# Substitutions in an antibody Fv directed against a Sulfobacillus DUF2442 domain-containing protein

The site addressed here posed a problem of mixed chemistry. Its helices and loops placed acidic and basic side chains close to a tryptophan and to prolines, so a binder had to cover nonpolar surface while accommodating charges of both signs. The target was a DUF2442 domain-containing protein from Sulfobacillus, and the binder was an antibody Fv. Binding was never measured, and all structures and effects described below came from structure prediction.

Target sequence: MPNGFSRPPEGSNGNLPQVIAVRPFPEYLLVLKFKDGDLRVFDMKPMLWGEMFEPLRAKDLFNQVRVEDGTIVWPNGADIDPEQLYEESSPLFPLDCL

Starting Fv: VH: QVQLQQSGAELVKPGASVKLSCKASGYTFTGYFIYWVKQRPGQGLEWIGEIFPGSDEINFNEKFKSKATLTVDKSSSTAYMQLSSLTSEDSAVYYCTRMFDPGYWGQGTLVTVSA VL: DIQMTQSPASLSVSVGETVTITCRASENIYNELAWYQQKQGKSPQLLVYAASKLADGVPSRFSGSGSGTQYSLKINSLQSEDFGSYYCQHMSGNTITFGGGTKLEIK

Here is the predicted structure of the unmutated complex.
């Protein structure tokens, strides 16, 4: 299980990040849409180590990522904490590009 | 209990081909890459390529694309590497491994190419 | 392709000394680096992954560090069972590169 918890989630009324859509892209990138409408890019390459995540180097498996209950999950059971996804991703559309 | 059992040593002539085997046990064969690594006597480690048995996805070191062919037999949980057009440069120990899951390396197969 | 330059190529040291082995990448590799130990006549064994994380069962006298293009393996209070060869290894999505190796010998 990845260690990515940067702050505890708040209770059922919390303002925690929630992923509502995910799209895999070449070179192990994920485009994530968060509940607040924020679009972000997450680079999976640094995470592709260990028993659960190393198999995601197989592109067929990587591309089967799904949203589940505000998180993302792969068919082999790998998942990533949505706070880690938010904190370690980059904005897809930075303000300076308007 | 994860084991990778490799085939025995090979003594072969230049120009021939050899097919090495790597039988996996103790885990779901289709769920993990099998990597192949070359080590010449007294030399370092060199990545040849890898295969994902679940999808037959293969990645190669460009140096070995024309030298090695990677296949799997899912029914026997066995990975194979065929080396073609052998020269003395191919004399080495060849390992199969689940490289990033510690302790899961085959014992190695020595290939000696000699006239 | 990313080049991995490992140094030194060999090192002669005594039990109890502290050893540092380095690996330099030709470009930023974002901590996607592992260290392996290989004892004479044996298969390689993983020591460190993700630049700094110790594999299960590896003694705490081993540590990995670094970032960007510069990475190190440190062995504190060298023990007799630590002699052998050491390799850094980088993996990006589709490529794997080993360093040239460091042979660690008893002085």
């Amino acid at each position: 299980m990845p260690n990515g918890f940067s702050r505890p989630p708040e209770g059922s009324n919390g303002n925690l990040p929630q992923v509502i859509a995910v799209r895999p892209f070449p070179e192990y990138l994920l485009v994530l849409k968060f509940k607040d409408g924020d679009l972000r890019v997450f680079d999976m390459k640094p995470m592709l180590w260990g028993e659960m995540f190393e198999p995601l180097r197989a592109k067929d498996l990587f591309n089967q990522v799904r949203v589940e209950d505000g998180t993302i999950v792969w068919p082999n059971g790998a998942d990533i904490d949505p706070e880690q996804l938010y904190e370690e991703s980059s904005p897809l559309f930075p303000l300076d590009c308007l | 209990q994860v084991q990778l059992q490799q085939s025995g040593a090979e003594l072969v002539k230049p120009g021939a081909s050899v097919k090495l085997s790597c039988k996996a046990s103790g885990y779901t064969f289709t769920g993990y890459f099998i990597y192949w690594v070359k080590q010449r006597p007294g030399q370092g480690l060199e990545w040849i390529g890898e295969i994902f048995p679940g999808s037959d996805e293969i990645n190669f070191n460009e140096k070995f694309k024309s030298k090695a062919t990677l296949t799997v037999d899912k029914s026997s949980s066995t990975a194979y590497m065929q080396l073609s057009s052998l020269t003395s440069e191919d004399s080495a120990v060849y390992y199969c491994t689940r490289m990033f899951d510690p302790g899961y390396w085959g014992q190695g197969t020595l290939v000696t190419v000699s006239a | 392709d990313i080049q991995m330059t490992q140094s030194p190529a060999s090192l002669s040291v005594s039990v109890g000394e502290t050893v540092t082995i380095t690996c330099r990448a030709s470009e930023n590799i974002y901590n996607e680096l592992a260290w392996y130990q290989q004892k004479q006549g044996k298969s390689p064994q993983l020591l460190v992954y993700a630049a700094s994380k110790l594999a299960d069962g590896v003694p705490s006298r081993f540590s990995g560090s670094g970032s960007g293009t510069q990475y190190s393996l440190k062995i504190n209070s060298l023990q007799s069972e630590d002699f052998g060869s050491y390799y850094c290894q980088h993996m990006s999505g589709n490529t794997i590169t080993f360093g040239g190796g460091t042979k660690l010998e008893i002085k």

Residues were numbered sequentially along each chain, without an antibody numbering scheme. Binder residues are marked VH or VL, and all others belong to the target. In the starting model, VH lay against target E51, E54, P55 and R57 through D60, while VL met target K45, P46, W49, R57 and K59. Each design was built on, and compared with, the best sequence up to that point, termed the template.

## 1. VL E32Q

The VL E32Q variant's predicted grip on the target was tighter than that of the starting Fv. In CDR-L1, the glutamate had rested against target K45 and P46 without forming a salt bridge. The glutamine instead hydrogen-bonded to the backbone of K45 and packed against W49. An amide can donate a hydrogen bond where a carboxylate cannot, and it is less costly to bury beside an indole ring, which may explain the gain. This design became the template.

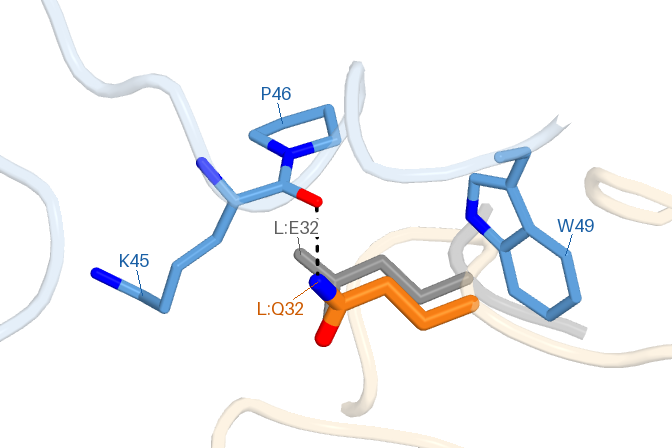
VL E32Q with target K45, P46 and W49; in the close-ups the old side chain is gray, the new one orange and the target residues blue. Only one of the repeated predictions is pictured each time, with dashes for its possible hydrogen bonds; the discussion ignores those that don't recur across predictions.

## 2. VL A50V and VL T95E

Swapping in VL A50V and VL T95E was predicted to leave the Fv a much weaker binder. In the template, VL A50 in CDR-L2 only grazed target W49, and VL T95 in CDR-L3 lay at the fringe of R57. The variant could not be placed on the target with confidence, so its contacts were unknown. The branched valine may have crowded the tryptophan, or the glutamate may have disturbed the polar groups around R57, but the two effects could not be separated. Neither substitution was kept.

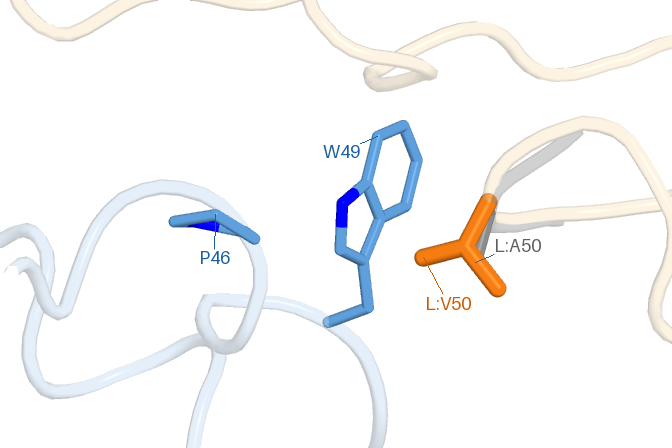
VL A50V, laid onto the template's pose, with target P46 and W49.

## 3. VH S55D

All told, the VH S55D variant was expected to bind far more weakly. The serine in CDR-H2 had made only glancing contact with target D60, and no reliable binding pose was found for the aspartate variant. Repulsion between neighbouring carboxylates was a likely cause, suggesting that even a marginal position could be sensitive to charge. The serine was retained.

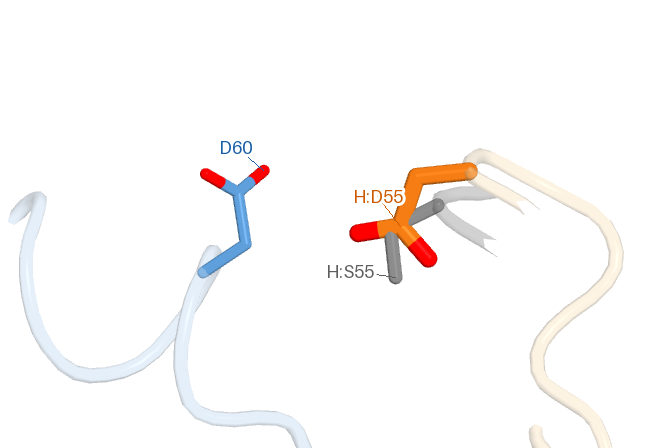
VH S55D, laid onto the template's pose, with target D60.

## 4. VH Y35S and VH F100A

With VH Y35S and VH F100A together, the modelled grip was tighter than before. VH Y35 in CDR-H1 had hydrogen-bonded to target E54 and R57, whereas the serine made no persistent contact. VH F100 in CDR-H3 had packed against W49 and E54, and the alanine kept only E54. Elsewhere, VH R98 gained a salt bridge to target E51, and VL M91 came to lie against E54.

Removing two aromatic rings may have let the Fv settle differently, with the new interactions outweighing those lost. Neither substitution was tested alone, so the gain belonged to the pair, and both entered the template.

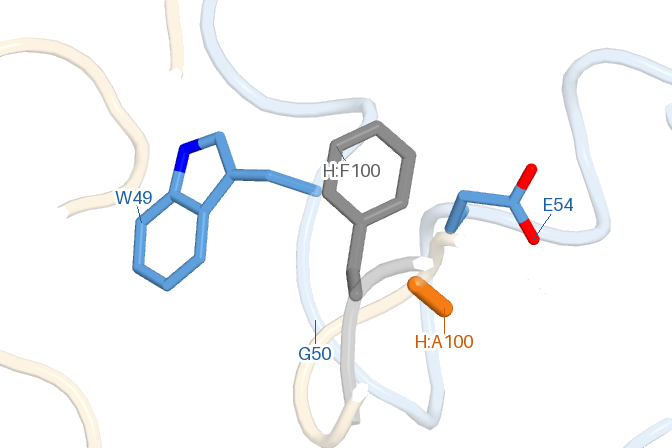
VH F100A with target W49, G50 and E54.

## 5. VL M91R

Introducing VL M91R made the Fv a stronger predicted binder. The methionine in CDR-L3 had contacted target E54 and R57, while the arginine packed against W49. On the other chain, VH D101 gained contact with target G50, including a hydrogen bond to its backbone. Arginine offers a long aliphatic stem and a flat cationic group, both good partners for an indole ring. This pairing, along with the closer engagement of CDR-H3, plausibly accounted for the improvement. The design became the new template.

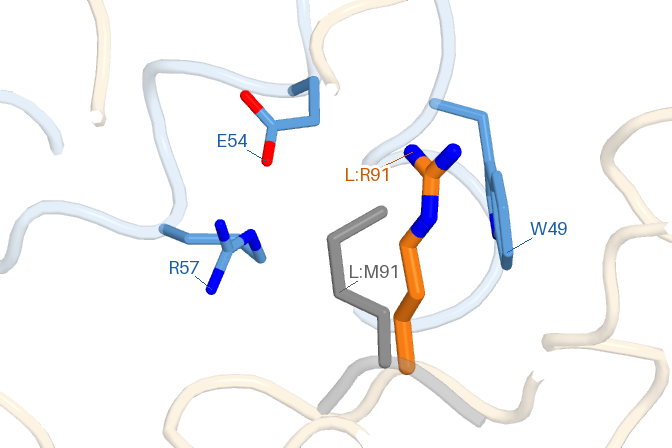
VL M91R with target W49, E54 and R57.

## 6. VH E57W

Overall, the VH E57W variant was computed to bind much more weakly. The glutamate in CDR-H2 had packed against target A58 and K59, and it held K59 through both a salt bridge and a hydrogen bond to the backbone. Tryptophan preserved only the packing on K59. Its larger surface apparently could not compensate for a carboxylate that engaged both the side chain and the main chain of the lysine. The template was unchanged.

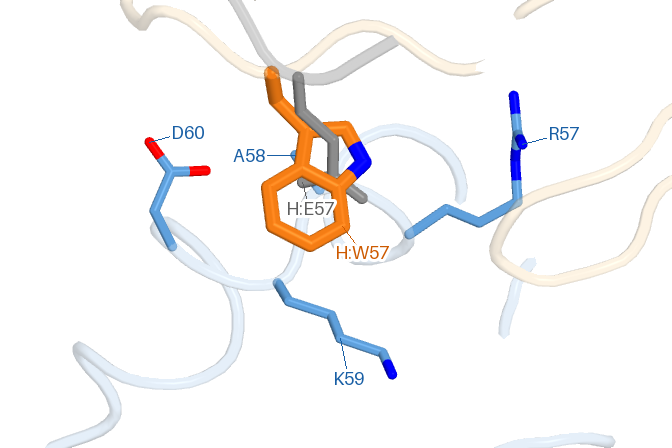
VH E57W with target R57, A58, K59 and D60.

## 7. VH D101Q

The VH D101Q variant's predicted hold was neither appreciably tighter nor looser. Like the aspartate in CDR-H3, the glutamine packed against target G50, hydrogen-bonded to its backbone and shared a main-chain hydrogen bond with E51. The negative charge therefore seemed dispensable when another polar side chain could make the same contacts. The substitution was not carried forward.

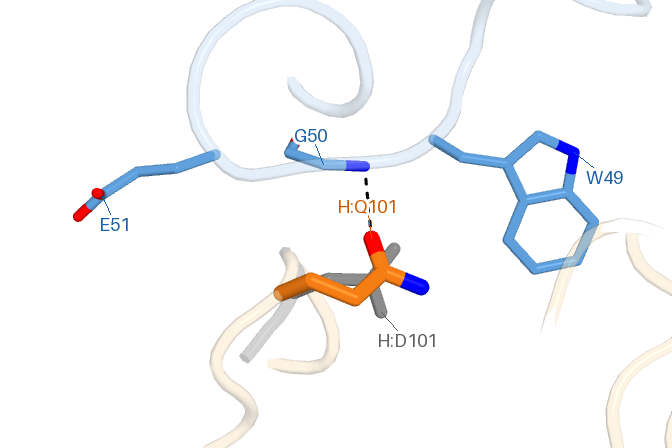
VH D101Q with target W49, G50 and E51.

## 8. VH F52T

Substituting VH F52T was expected to leave a far weaker binder. The phenylalanine in CDR-H2 had lain against target A58, and the threonine variant yielded no dependable model of the complex. A small polar side chain probably could not cover the alanine as the ring had, although the ring may also have supported the shape of its own loop. The phenylalanine was retained.

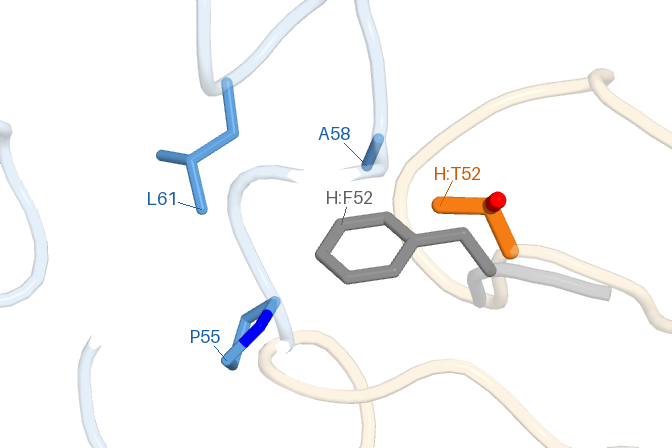
VH F52T, laid onto the template's pose, with target P55, A58 and L61.

## 9. VH Y32F

On balance, the VH Y32F variant was predicted to bind about as well as the template. Both tyrosine and phenylalanine at this CDR-H1 position packed against target E51 and P55. Aromatic faces pair well with proline rings, and the tyrosine hydroxyl appeared to add little. The template kept its tyrosine.

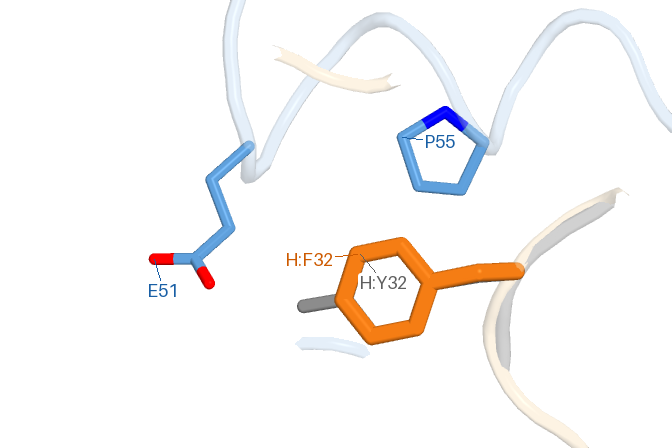
VH Y32F with target E51 and P55.

## 10. VL S92G

The computed grip of the VL S92G variant was essentially unchanged. The serine in CDR-L3 had only brushed target R57, whereas the glycine hydrogen-bonded to that residue through its own backbone. VL Y30 also gained contact with target K45, but VH S55 lost contact with D60. These shifts may have offset one another, and the substitution was not adopted.

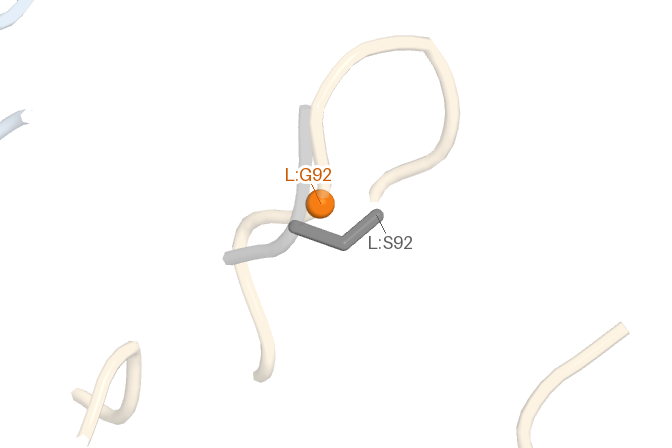
VL S92G, with no target residue near enough to be drawn.

## 11. VH F33E and VL R91F

Combining VH F33E with VL R91F left the Fv a much weaker binder in the prediction. VH F33 in CDR-H1 had packed against target R57 and A58, and VL R91 against W49. No trustworthy pose was obtained for the variant. Although glutamate can pair with arginine, it removed a nonpolar face and added charge near VH E50, which already formed a salt bridge with R57. The phenylalanine, meanwhile, removed the cation beside W49. Either or both could have been responsible, and neither was kept.

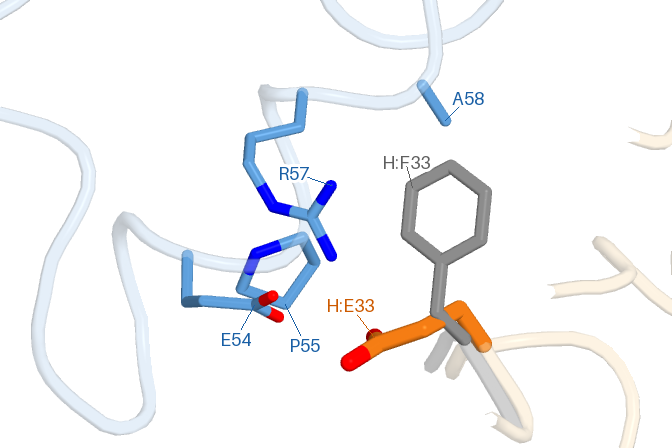
VH F33E, laid onto the template's pose, with target E54, P55, R57 and A58.

## 12. VL N94Q

All told, modelled binding of the VL N94Q variant was little different. This CDR-L3 asparagine had hydrogen-bonded to target K59 in the starting Fv but scarcely reached it in the template. The longer glutamine skimmed both K59 and Y28 without engaging either firmly, consistent with a peripheral position. The template was unchanged.

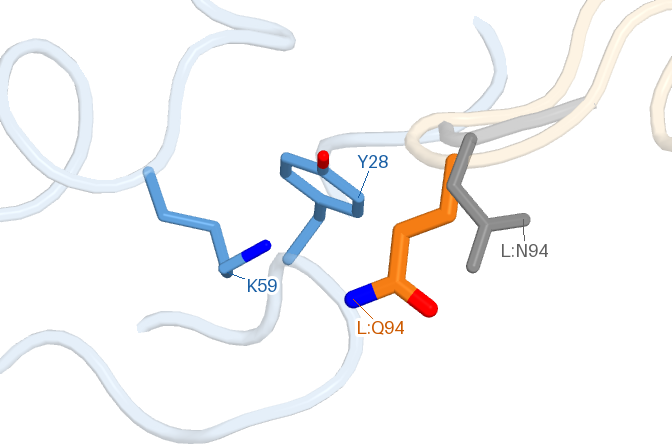
VL N94Q with target Y28 and K59.

## 13. VL Y49K

The VL Y49K variant was predicted to hold the target about as tightly as before. The tyrosine, a framework residue, had packed against target W49, and so did the lysine. A methylene chain ending in a positive charge can lie favorably along an indole, which may be why an aromatic ring was not required here. The substitution was not carried forward.

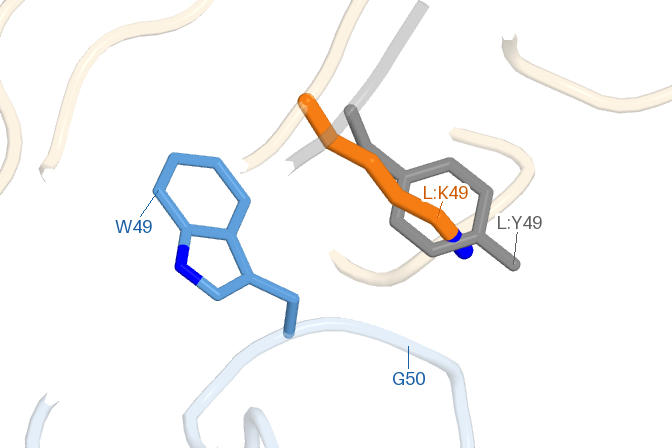
VL Y49K with target W49 and G50.

## 14. VH Y32M

Exchanging the tyrosine through VH Y32M gave a weaker predicted binder. The methionine still packed against target E51 and P55, so the identity of its partners did not explain the loss. Given that phenylalanine had been tolerated in design 9, a rigid, flat ring probably fitted this surface better than a flexible chain. The tyrosine was retained.

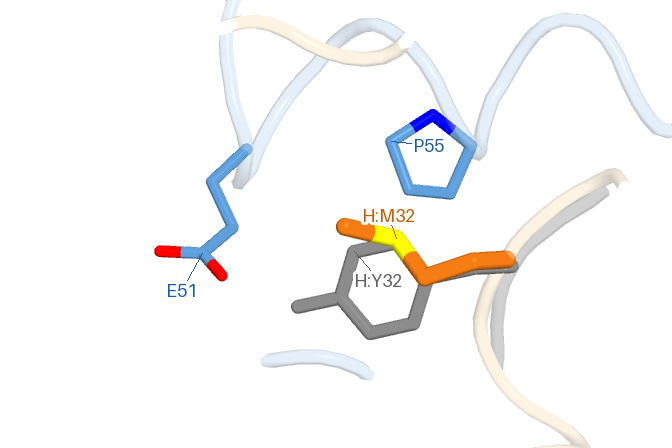
VH Y32M with target E51 and P55.

## 15. VH E57M

Overall, the VH E57M variant was expected to bind more weakly. Methionine kept the packing on target A58 but lost the glutamate's interactions with K59. The contact of VH S55 with target D60 and the hydrogen bond from VH D101 to G50 also disappeared. The decline was smaller than with tryptophan in design 6, but both results pointed to the value of a carboxylate facing K59. The template was unchanged.

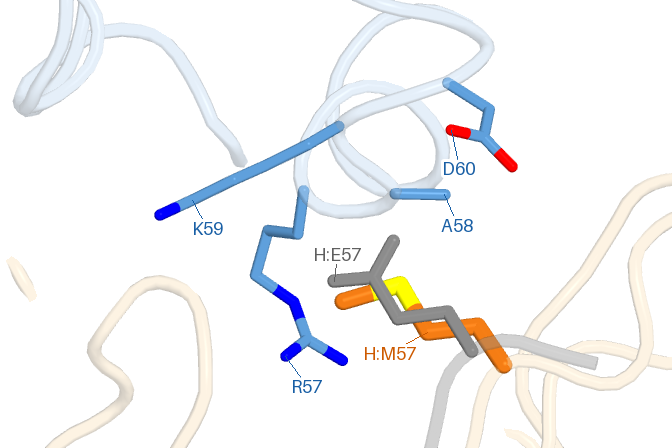
VH E57M with target R57, A58, K59 and D60.

## 16. VL R91V

The VL R91V variant's modelled grip was looser than the template's. Valine packed against target R57 in place of W49. VL Y30 gained contact with P46, but VH D101 lost its packing and hydrogen bond with G50, reversing the gains of design 5. Methionine and valine had thus both done less well than arginine, suggesting that reach and charge mattered more here than hydrophobicity. The arginine was retained.

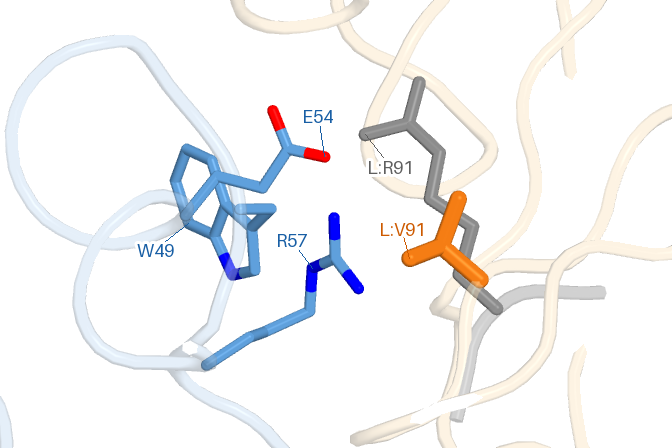
VL R91V with target W49, E54 and R57.

## The resulting Fv and the preferences of the site

The best sequence was design 5, which carried VH Y35S, VH F100A, VL E32Q and VL M91R. Its interface was modelled with confidence, and it was predicted to bind far better than the starting Fv.

Final Fv: VH: QVQLQQSGAELVKPGASVKLSCKASGYTFTGYFISWVKQRPGQGLEWIGEIFPGSDEINFNEKFKSKATLTVDKSSSTAYMQLSSLTSEDSAVYYCTRMADPGYWGQGTLVTVSA VL: DIQMTQSPASLSVSVGETVTITCRASENIYNQLAWYQQKQGKSPQLLVYAASKLADGVPSRFSGSGSGTQYSLKINSLQSEDFGSYYCQHRSGNTITFGGGTKLEIK

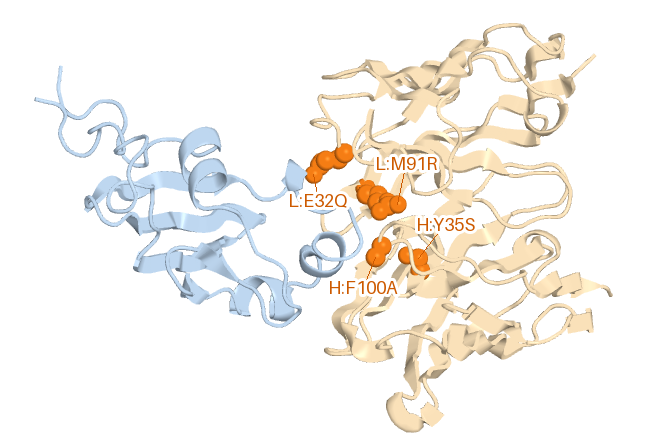
The whole final complex, with the target in pale blue, the binder in pale orange and the side chains that differ from the start as orange spheres.

Around target W49, the predictions favored a neutral amide at VL 32, able to reach the K45 backbone, and arginine at VL 91. VL A34 and VL A50 also lined the tryptophan, and either tyrosine or lysine served at VL 49. Along target E51, P55 and A58, they favored aromatic rings at VH 32 and VH 52. The ring at VH 33 also contacted the target, although it was never varied alone. Small residues at VH 35 and VH 100 were favored as a pair.

The modelled salt bridges joined VH E57 to target K59, VH E50 to R57 and VH R98 to E51, and only the first was tested by substitution. Aspartate or glutamine at VH 101 engaged the backbone of target G50 and E51, while VL G93 made backbone hydrogen bonds to Y28 and R57. The predictions disfavored an acid at VH 55 beside target D60, hydrophobic replacements for VH E57, loss of the ring at VH 32 or VH 52, and a short nonpolar side chain at VL 91. They also argued against VL A50V combined with VL T95E, and against VH F33E combined with VL R91F.